# Meeting a strand and a helix: an antibody notebook on a PqqD family protein

The target is a PqqD family protein from Actinomycetes, and the binder is an antibody Fv with a heavy and a light chain. The site poses a mixed problem. It offers the backbone of a strand, which wants hydrogen-bonding partners, beside a helix that mixes greasy and acidic side chains. A good surface here has to pair with the strand, fill the greasy patches and respect the charges.

The structures are computed, and so are the binding changes, which reflect how a structure prediction model scores each variant's interface; nothing here is measured. Whether any of these designs really binds is unknown. Residues are numbered sequentially along each chain shown.

Target sequence: MYRLAHHVSTVETDYGVVLLDEKRGVYFTLNPSGALVLKSMLATGDLDSAVGALLAEFAVERAIAEADANGVVADLLAAGVLVSADG

Starting design, the first incumbent: VH: EVQLVQSGAEVKKPGASVKVSCKASGYNFLNSLISWVRQAPGQRLEWMGYIVFVIDATKYNEKFTGRVTITRDTSASTAYMELSSLRSEDTAVYYCARGSTESPFDPLDTLHYWGQGTLVTVSS VL: DIQMTQSPSSLSASVGDRVTITCRASQDISKYLNWYQQKPGKAPKLLLYYADKLQSGVPSRFSGSGSGTDYTLTISSLQPEDFATYFCQQTYAVPLTFGGGTKVEIK

Folding the sequences together gives this model.
């Protein structure tokens, strides 16, 4: 399961999510599809559920949804925004 | 397509202020971060600060605290950088730049798009 | 503040040469490092971000590597249009800081 790192703040916007790493003072954005991937991963921890959410919400091909979900999760982990809940 | 168009070159006396504009087009301005970076002749690039438009949040390099103000005009899709109490060492080209917001996840501090630069000359 | 030390400060090479430029950060920056190219009188142009990701439209002869404190920009086969100054930038933490630059001159 995954959670947001404790030093990360979020602000929902009409255009996605803005993320602030409060320790480093740097910002990231998630567009609407990236925001949906984050929400799905926080709720389920399951990449297939995130892909399913993208397919349900957006008119995209499955291959594109899979690439976006995989890419967003990898980027969130690498940025230290998303962390494993039990370390 | 993303464009950042800056105001023209300026010549100033020491002690004056300068306000450089940066007009953005071709993207969702509200989901952007505009950074200001300067380059004195023959010197490295120097980050001055940024503004996150959607939340009107600013962050400044403490080297410039008290002299630099970054603002926005959302109706004009324009960011401004004002530098006060100018000194000769403030002579530089001033750039605005921003990150991409087109991907599902974007770090806002990577400067994908740059304005053309504004030369500010401070001389007695 | 995170100090960025770039080397060499200048180099001369021939068309077709493999060129490497290094950047050392004063602390671990976890691959939050970008590379820019700047030609005289022009704004910088982003080449690579997150140490090794190639920006759209940048030729594949440009590549990046590194982790922790040590990062490298490589031009696999130098072309005449690559005559420029190259800068690294860390984006790990504010204040964002740049390297001193490497001027690449073609023999």
């Amino acid at each position: 399961m995954y959670r947001l790192a404790h030093h990360v703040s979020t602000v929902e916007t009409d255009y996605g999510v803005v993320l602030l790493d409060e320790k480093r003072g740097v910002y990231f954005t998630l567009n609407p599809s990236g925001a949906l991937v984050l929400k799905s991963m926080l709720a389920t921890g399951d990449l297939d559920s995130a892909v399913g959410a993208l397919l349900a919400e957006f008119a995209v091909e499955r291959a594109i949804a899979e690439a976006d979900a995989n890419g967003v999760v990898a980027d969130l982990l690498a940025a230290g925004v998303l962390v494993s809940a039990d370390g | 397509e993303v464009q950042l168009v800056q105001s023209g070159a300026e010549v100033k006396k020491p002690g004056a202020s300068v306000k450089v504009s940066c007009k953005a087009s071709g993207y969702n301005f509200l989901n952007s971060l505009i950074s200001w970076v300067r380059q004195a002749p023959g010197q490295r690039l120097e980050w001055m600060g940024y503004i996150v438009f959607v939340i009107d949040a600013t962050k400044y390099n403490e080297k410039f605290t008290g002299r630099v103000t970054i603002t926005r005009d959302t109706s004009a899709s324009t960011a401004y950088m004002e530098l006060s109490s100018l000194r000769s060492e403030d002579t530089a080209v001033y750039y605005c730049a921003r990150g991409s917001t087109e991907s599902p996840f974007d770090p806002l501090d990577t400067l994908h798009y740059w304005g053309q630069g504004t030369l500010v000359t401070v001389s007695s | 503040d995170i100090q960025m030390t770039q080397s060499p400060s200048s180099l001369s090479a021939s068309v077709g040469d493999r060129v490497t430029i290094t950047c050392r950060a004063s602390q671990d920056i976890s691959k939050y490092l970008n590379w820019y190219q700047q030609k005289p009188g022009k704004a910088p142009k982003l080449l690579l971000y997150y140490a090794d990701k190639l920006q759209s439209g940048v030729p594949s002869r440009f590549s990046g590597s590194g982790s922790g404190t040590d990062y490298t920009l490589t031009i696999s086969s130098l072309q005449p249009e690559d005559f420029a100054t190259y800068f690294c930038q860390q984006t790990y933490a504010v204040p964002l800081t740049f390297g001193g630059g490497t001027k690449v001159e073609i023999k």

In the starting model, heavy-chain CDR-H3 runs along the target strand. Pro104, Asp106 and Leu108 pair backbone to backbone with target Asn31, Thr29 and Tyr27. Between them, heavy Phe105 reaches target Phe28, Leu30, Asp75, Leu76 and Ala79. CDR-H2 lies over target Tyr27, and the light chain covers target Arg24.

## Light-chain CDR-L3 at Arg24

Light Y92D puts an acid in place of an aromatic ring in CDR-L3. The entry for Y92D lists its predicted effect on binding as strongly unfavorable, so the incumbent stays. Tyr92 packs against target Arg24. Asp92 forms a salt bridge with that arginine and adds a backbone hydrogen bond to it, while light Tyr32 also moves into contact. The opposite charges match, yet the prediction drops sharply; perhaps the broad aromatic surface is worth more here than the charge pair.

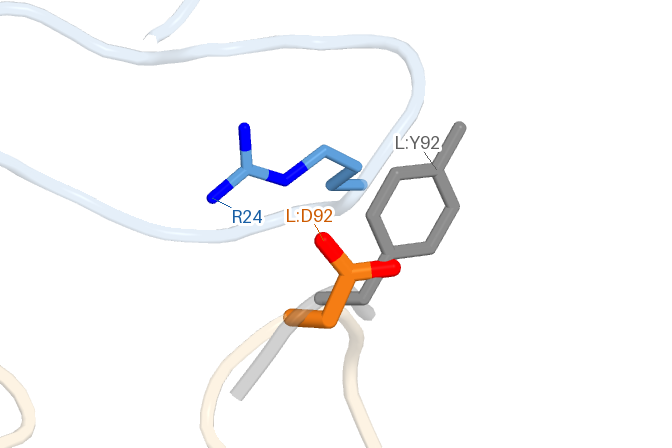
Close-up of light Y92D beside target Arg24, with the old side chain gray, the new one orange and the target's residues blue. Throughout, dashed lines are the polar contacts of just the one model drawn; the text follows the consensus of the predictions, so the two can differ.

## CDR-H3 along Asn31, Asp68 and Val72

Heavy P104E places an acid where CDR-H3 passes between the target's strand and helix. Seemingly, the P104E variant's predicted affinity for the target is lower than the incumbent's, and the change is not kept. Pro104 packs on target Asp68 and Val72. Glu104 keeps the backbone pairing with target Asn31 and still touches Val72, but brings a second negative charge close to Asp68. Repulsion between the two acids is a likely reason. Light Tyr32 also loses its hydrogen bond to the backbone of target Ala79.

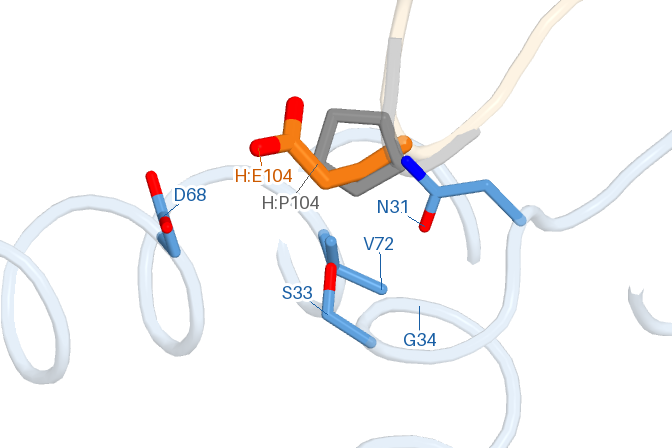
Close-up of heavy P104E with target Asn31, Ser33, Gly34, Asp68 and Val72.

Heavy P104T and light V94Y come together, one in CDR-H3 and the other in CDR-L3. Swapping in this pair is predicted to leave the binder a much weaker binder of the target, and the incumbent stands. Before the changes, Pro104 sits on Asp68 and Val72, while light Val94 pairs with the backbone of target Arg24 and packs on Gly25. Afterwards the model cannot place either new residue reliably, so there are no contacts to reason from. The pair also leaves open which change does the harm.

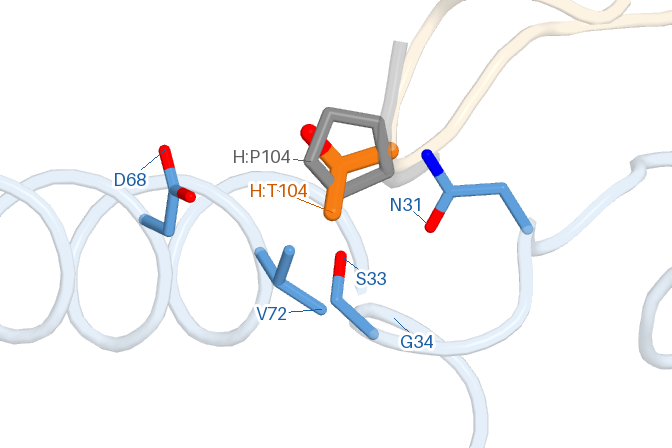
Close-up of heavy P104T with target Asn31, Ser33, Gly34, Asp68 and Val72.

## CDR-H2 and CDR-H3 around Tyr27

Heavy I55Y and L108Y exchange two aliphatic side chains for tyrosines, in CDR-H2 and CDR-H3. The entry for the I55Y and L108Y pair lists its predicted effect on binding as unfavorable, so neither is carried forward. Ile55 packs on target Val11 and Tyr27; Tyr55 keeps only Val11. Tyr108 preserves the backbone pairing with Tyr27 and the packing on Tyr27 and Phe28, but gives up Thr29. New contacts from heavy Thr101 to Tyr15 and heavy Ser103 to Asn31 do not rescue the prediction. The larger, more polar rings may fit this greasy surface less well, though the two effects cannot be separated.

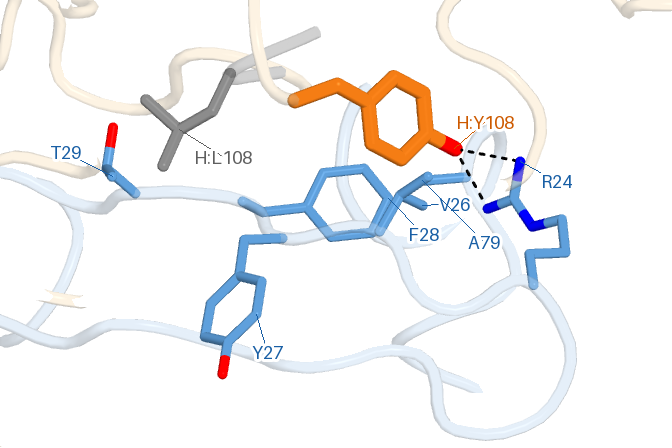
Close-up of heavy L108Y with target Arg24, Val26, Tyr27, Phe28, Thr29 and Ala79.

## CDR-L3 and CDR-H3 along the strand

Light V94T makes a small CDR-L3 side chain polar. Seemingly, the V94T variant's predicted affinity for the target is about the same as the incumbent's, which remains in place. Thr94 keeps the backbone pairing with target Arg24. Its side chain adds a hydrogen bond to that residue's backbone, while the packing of Val94 on Gly25 disappears. The polar gain and the greasy loss plausibly cancel.

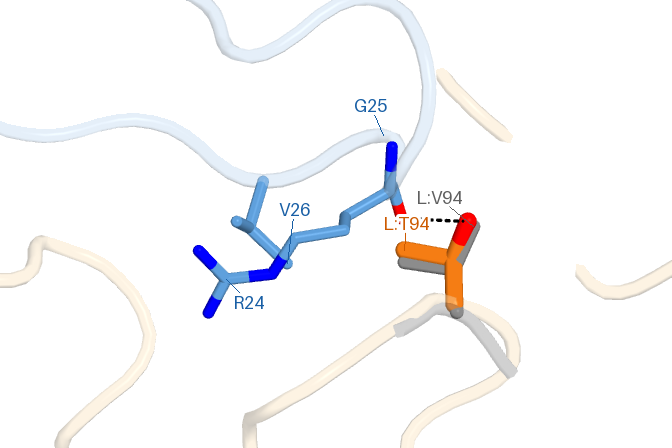
Close-up of light V94T with target Arg24, Gly25 and Val26.

Heavy P107S trims a CDR-H3 residue that faces target Phe28. Swapping in P107S is predicted to leave the binder an equally good binder of the target, and the incumbent is unchanged. Both Pro107 and Ser107 pack on Phe28, which fits the flat result. Elsewhere, heavy Asn28 picks up a hydrogen bond to target Tyr15, with no visible benefit to the prediction.

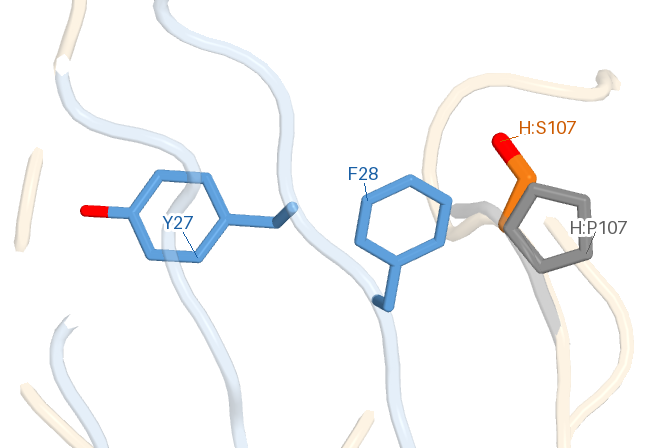
Close-up of heavy P107S with target Tyr27 and Phe28.

Light A93G removes a methyl group next to light Tyr92. The entry for A93G lists its predicted effect on binding as null, and the incumbent keeps Ala93. The alanine packs on target Arg24, whereas Gly93 makes only slight contact with Arg24 and Val26. So little side chain is lost that a small effect is unsurprising.

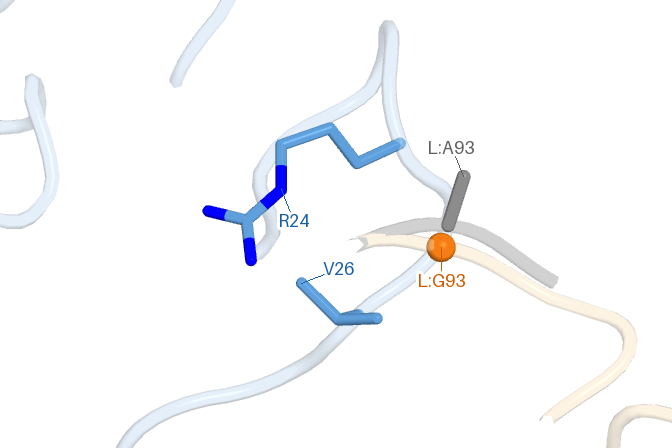
Close-up of light A93G with target Arg24 and Val26.

Light L96Y enlarges a residue at the far end of CDR-L3. Seemingly, the L96Y variant's predicted affinity for the target is lower than the incumbent's, so Leu96 stays. Leu96 only grazes target Val26, and Tyr96 only grazes Gly25 and Val26. Meanwhile light Tyr32 packs on Arg24, and light Thr91 gains a backbone hydrogen bond to it. These contacts do not explain the decline.

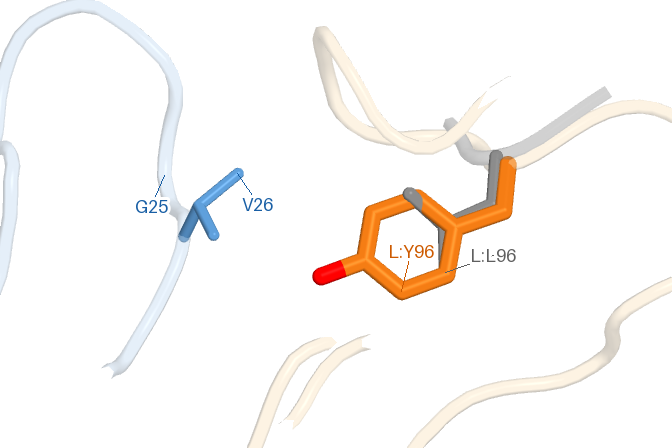
Close-up of light L96Y with target Gly25 and Val26.

## CDR-H2 over Tyr27

Heavy A57L adds greasy bulk to CDR-H2. Swapping in A57L is predicted to leave the binder a weaker binder of the target, and the change is dropped. Ala57 scarcely meets target Tyr27, while Leu57 packs on it. That local gain comes with losses farther away: heavy Leu30 no longer packs on Tyr15, and light Tyr32 gives up its hydrogen bond to the backbone of Ala79. The extra bulk may disturb the surrounding fit.

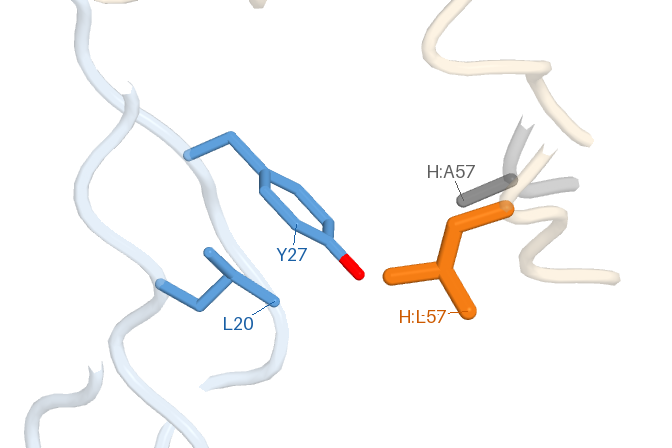
Close-up of heavy A57L with target Leu20 and Tyr27.

Heavy Y50N replaces a large CDR-H2 ring with a small amide. The entry for Y50N lists its predicted effect on binding as favorable, and Asn50 is carried forward in a new incumbent. Tyr50 packs on target Tyr27 and hydrogen-bonds to the backbone of Gly25; Asn50 merely brushes Tyr27. In its neighborhood, however, heavy Lys59 now packs on Tyr27, heavy Asn31 hydrogen-bonds to Thr13, and heavy Thr101 packs on Thr29. Light Tyr32 loses its bond to the Ala79 backbone. A smaller side chain may leave room for the neighbors, but the contacts alone do not settle the matter.

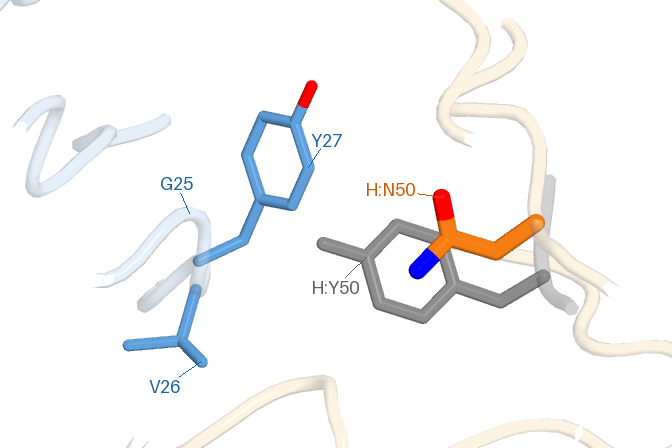
Close-up of heavy Y50N with target Gly25, Val26 and Tyr27.

## CDR-H3 and CDR-H2, from Asn31 to Tyr27

Heavy P104N and D106S alter two CDR-H3 residues that pair with the target strand. Seemingly, the P104N and D106S variant's predicted affinity for the target is higher than the incumbent's, and both changes are carried forward alongside Asn50. Asn104 keeps the backbone pairing with target Asn31 and the packing on Val72, and adds hydrogen bonds to Asn31 and Asp68. Ser106 simply maintains the backbone pairing with Thr29. A neutral, polar side chain plausibly suits Asn31 and Asp68, but the two changes arrive together, so the share of each is unknown. A backbone hydrogen bond from heavy Glu102 to Asn31 is lost.

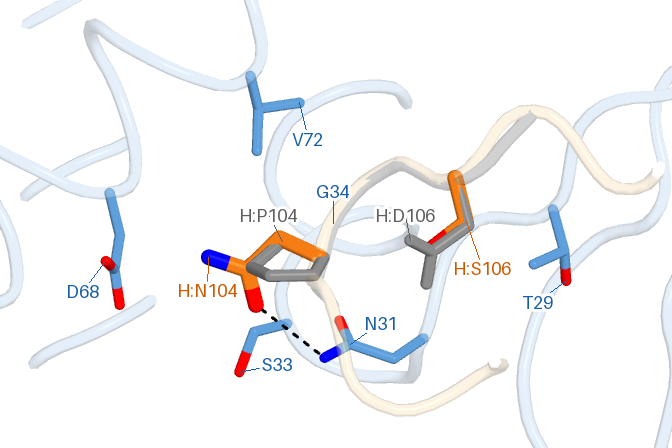
Close-up of heavy P104N and D106S with target Thr29, Asn31, Ser33, Gly34, Asp68 and Val72.

Heavy N50Y restores the original CDR-H2 tyrosine in the updated background. Swapping in N50Y is predicted to leave the binder a weaker binder of the target, so Asn50 stays. Tyr50 recovers its hydrogen bond to the Gly25 backbone and its packing on Tyr27, and heavy Leu30 again packs on Tyr15. In exchange, heavy Ser103 loses a backbone hydrogen bond to Asn31, and heavy Asp109 loses one to the backbone of Tyr27. As with Y50N, the smaller residue is preferred despite its thinner direct contacts, which is consistent with bulk being costly here.

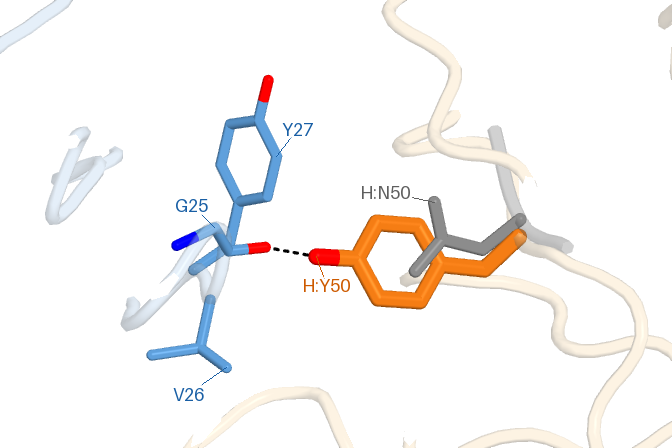
Close-up of heavy N50Y with target Gly25, Val26 and Tyr27.

Heavy S103I swaps a small polar CDR-H3 residue for a branched greasy one. The entry for S103I lists its predicted effect on binding as unfavorable, and Ser103 is retained. The backbone of Ser103 hydrogen-bonds to target Asn31; Ile103 barely meets that residue. Heavy Asp109 also loses its hydrogen bond to the Tyr27 backbone. A bulky greasy side chain is probably a poor neighbor for polar Asn31.

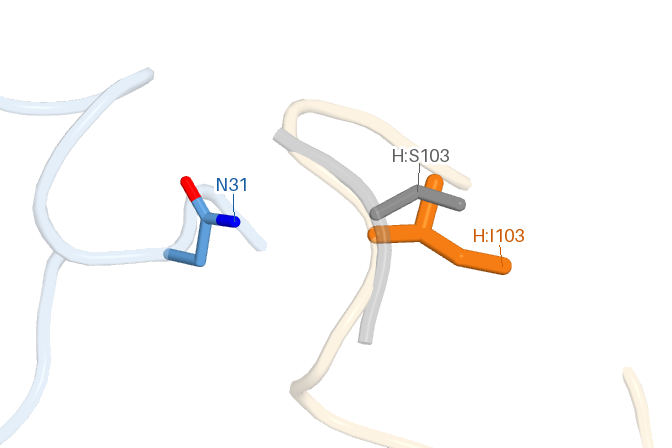
Close-up of heavy S103I with target Asn31.

## CDR-H3 and CDR-L1, between strand and helix

Heavy P107Y and light Y32F combine a new ring in CDR-H3 with the loss of a hydroxyl in CDR-L1. Seemingly, the P107Y and Y32F variant's predicted affinity for the target is higher than the incumbent's, and both changes are carried forward. Tyr107 packs on target Phe28, as Pro107 does. Phe32 holds the contacts of Tyr32 with Phe28 and Ala79 and adds Arg24. Heavy Glu102 regains a backbone hydrogen bond to Asn31, and heavy Asp109 packs on Val26. Greasy aromatic surface plausibly suits this patch, though the pair does not show which ring matters more.

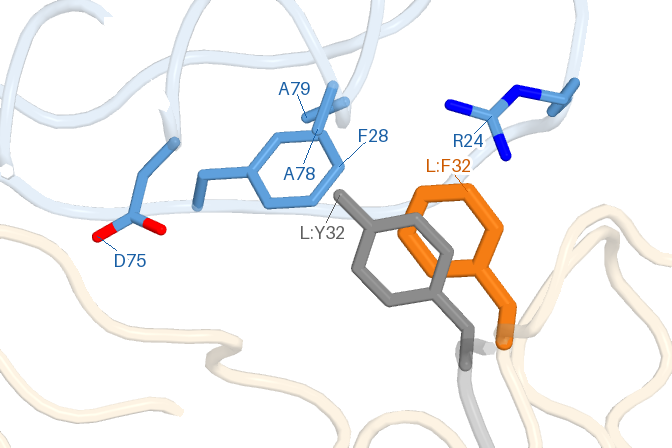
Close-up of light Y32F with target Arg24, Phe28, Asp75, Ala78 and Ala79.

Heavy N104R and light F32I change one residue in CDR-H3 and one in CDR-L1. Swapping in this pair is predicted to leave the binder a weaker binder of the target, so Asn104 and Phe32 remain. Arg104 forms a salt bridge with target Asp68 and keeps the backbone pairing with Asn31, but the side-chain hydrogen bonds of Asn104 vanish. Ile32 only skims Arg24 and loses Phe28 and Ala79. Heavy Tyr107 reaches Ala79 and light Lys53 forms a salt bridge with Asp75, yet the prediction still falls. Loss of the aromatic ring may contribute, but the pair cannot assign blame.

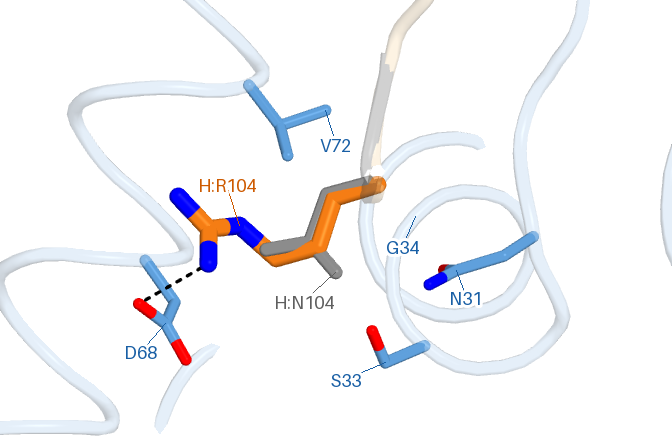
Close-up of heavy N104R with target Asn31, Ser33, Gly34, Asp68 and Val72.

## The best design

The best design carries heavy Y50N, P104N, D106S and P107Y with light Y32F. Its predicted binding is far better than that of the starting design, and its modelled interface is confident.

Final sequence: VH: EVQLVQSGAEVKKPGASVKVSCKASGYNFLNSLISWVRQAPGQRLEWMGNIVFVIDATKYNEKFTGRVTITRDTSASTAYMELSSLRSEDTAVYYCARGSTESNFSYLDTLHYWGQGTLVTVSS VL: DIQMTQSPSSLSASVGDRVTITCRASQDISKFLNWYQQKPGKAPKLLLYYADKLQSGVPSRFSGSGSGTDYTLTISSLQPEDFATYFCQQTYAVPLTFGGGTKVEIK

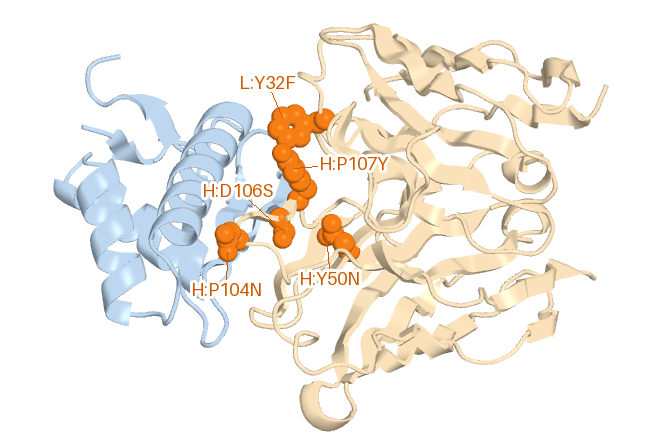
The whole final complex, with the target pale blue, the binder pale orange and the side chains that differ from the start as orange spheres.

## What this target wants from a binder

The predictions favor a CDR-H3 that pairs with the target strand through heavy residues 104, 106 and 108. Heavy Phe105 fills the greasy space between strand and helix throughout, though no variant tests it. At heavy 104, a neutral amide looks best beside Asn31 and Asp68. Glutamate is disfavored there, while the evidence on threonine and arginine is clouded by partner changes.

Around target Tyr27, the predictions favor restraint: asparagine over tyrosine at heavy 50, in two backgrounds, and alanine over leucine at heavy 57. Keeping Ile55 and Leu108 looks safer than making both tyrosine. Near Asn31, heavy 103 does better as serine than as isoleucine.

On the light chain, the clearest preference is for tyrosine over aspartate at 92, against Arg24. An aromatic residue at 32 also seems to suit Phe28 and Ala79, although every test there has a partner change. Leucine is preferred to tyrosine at 96. Light 93 and 94 tolerate small substitutions, and heavy 107 accepts proline or serine equally, with tyrosine appearing only in a favorable pair.

The broader lesson is that a new contact is not automatically a gain. The predictions advise against adding bulk near Tyr27, placing an acid beside Asp68, or trading aromatic cover of Arg24 for a salt bridge.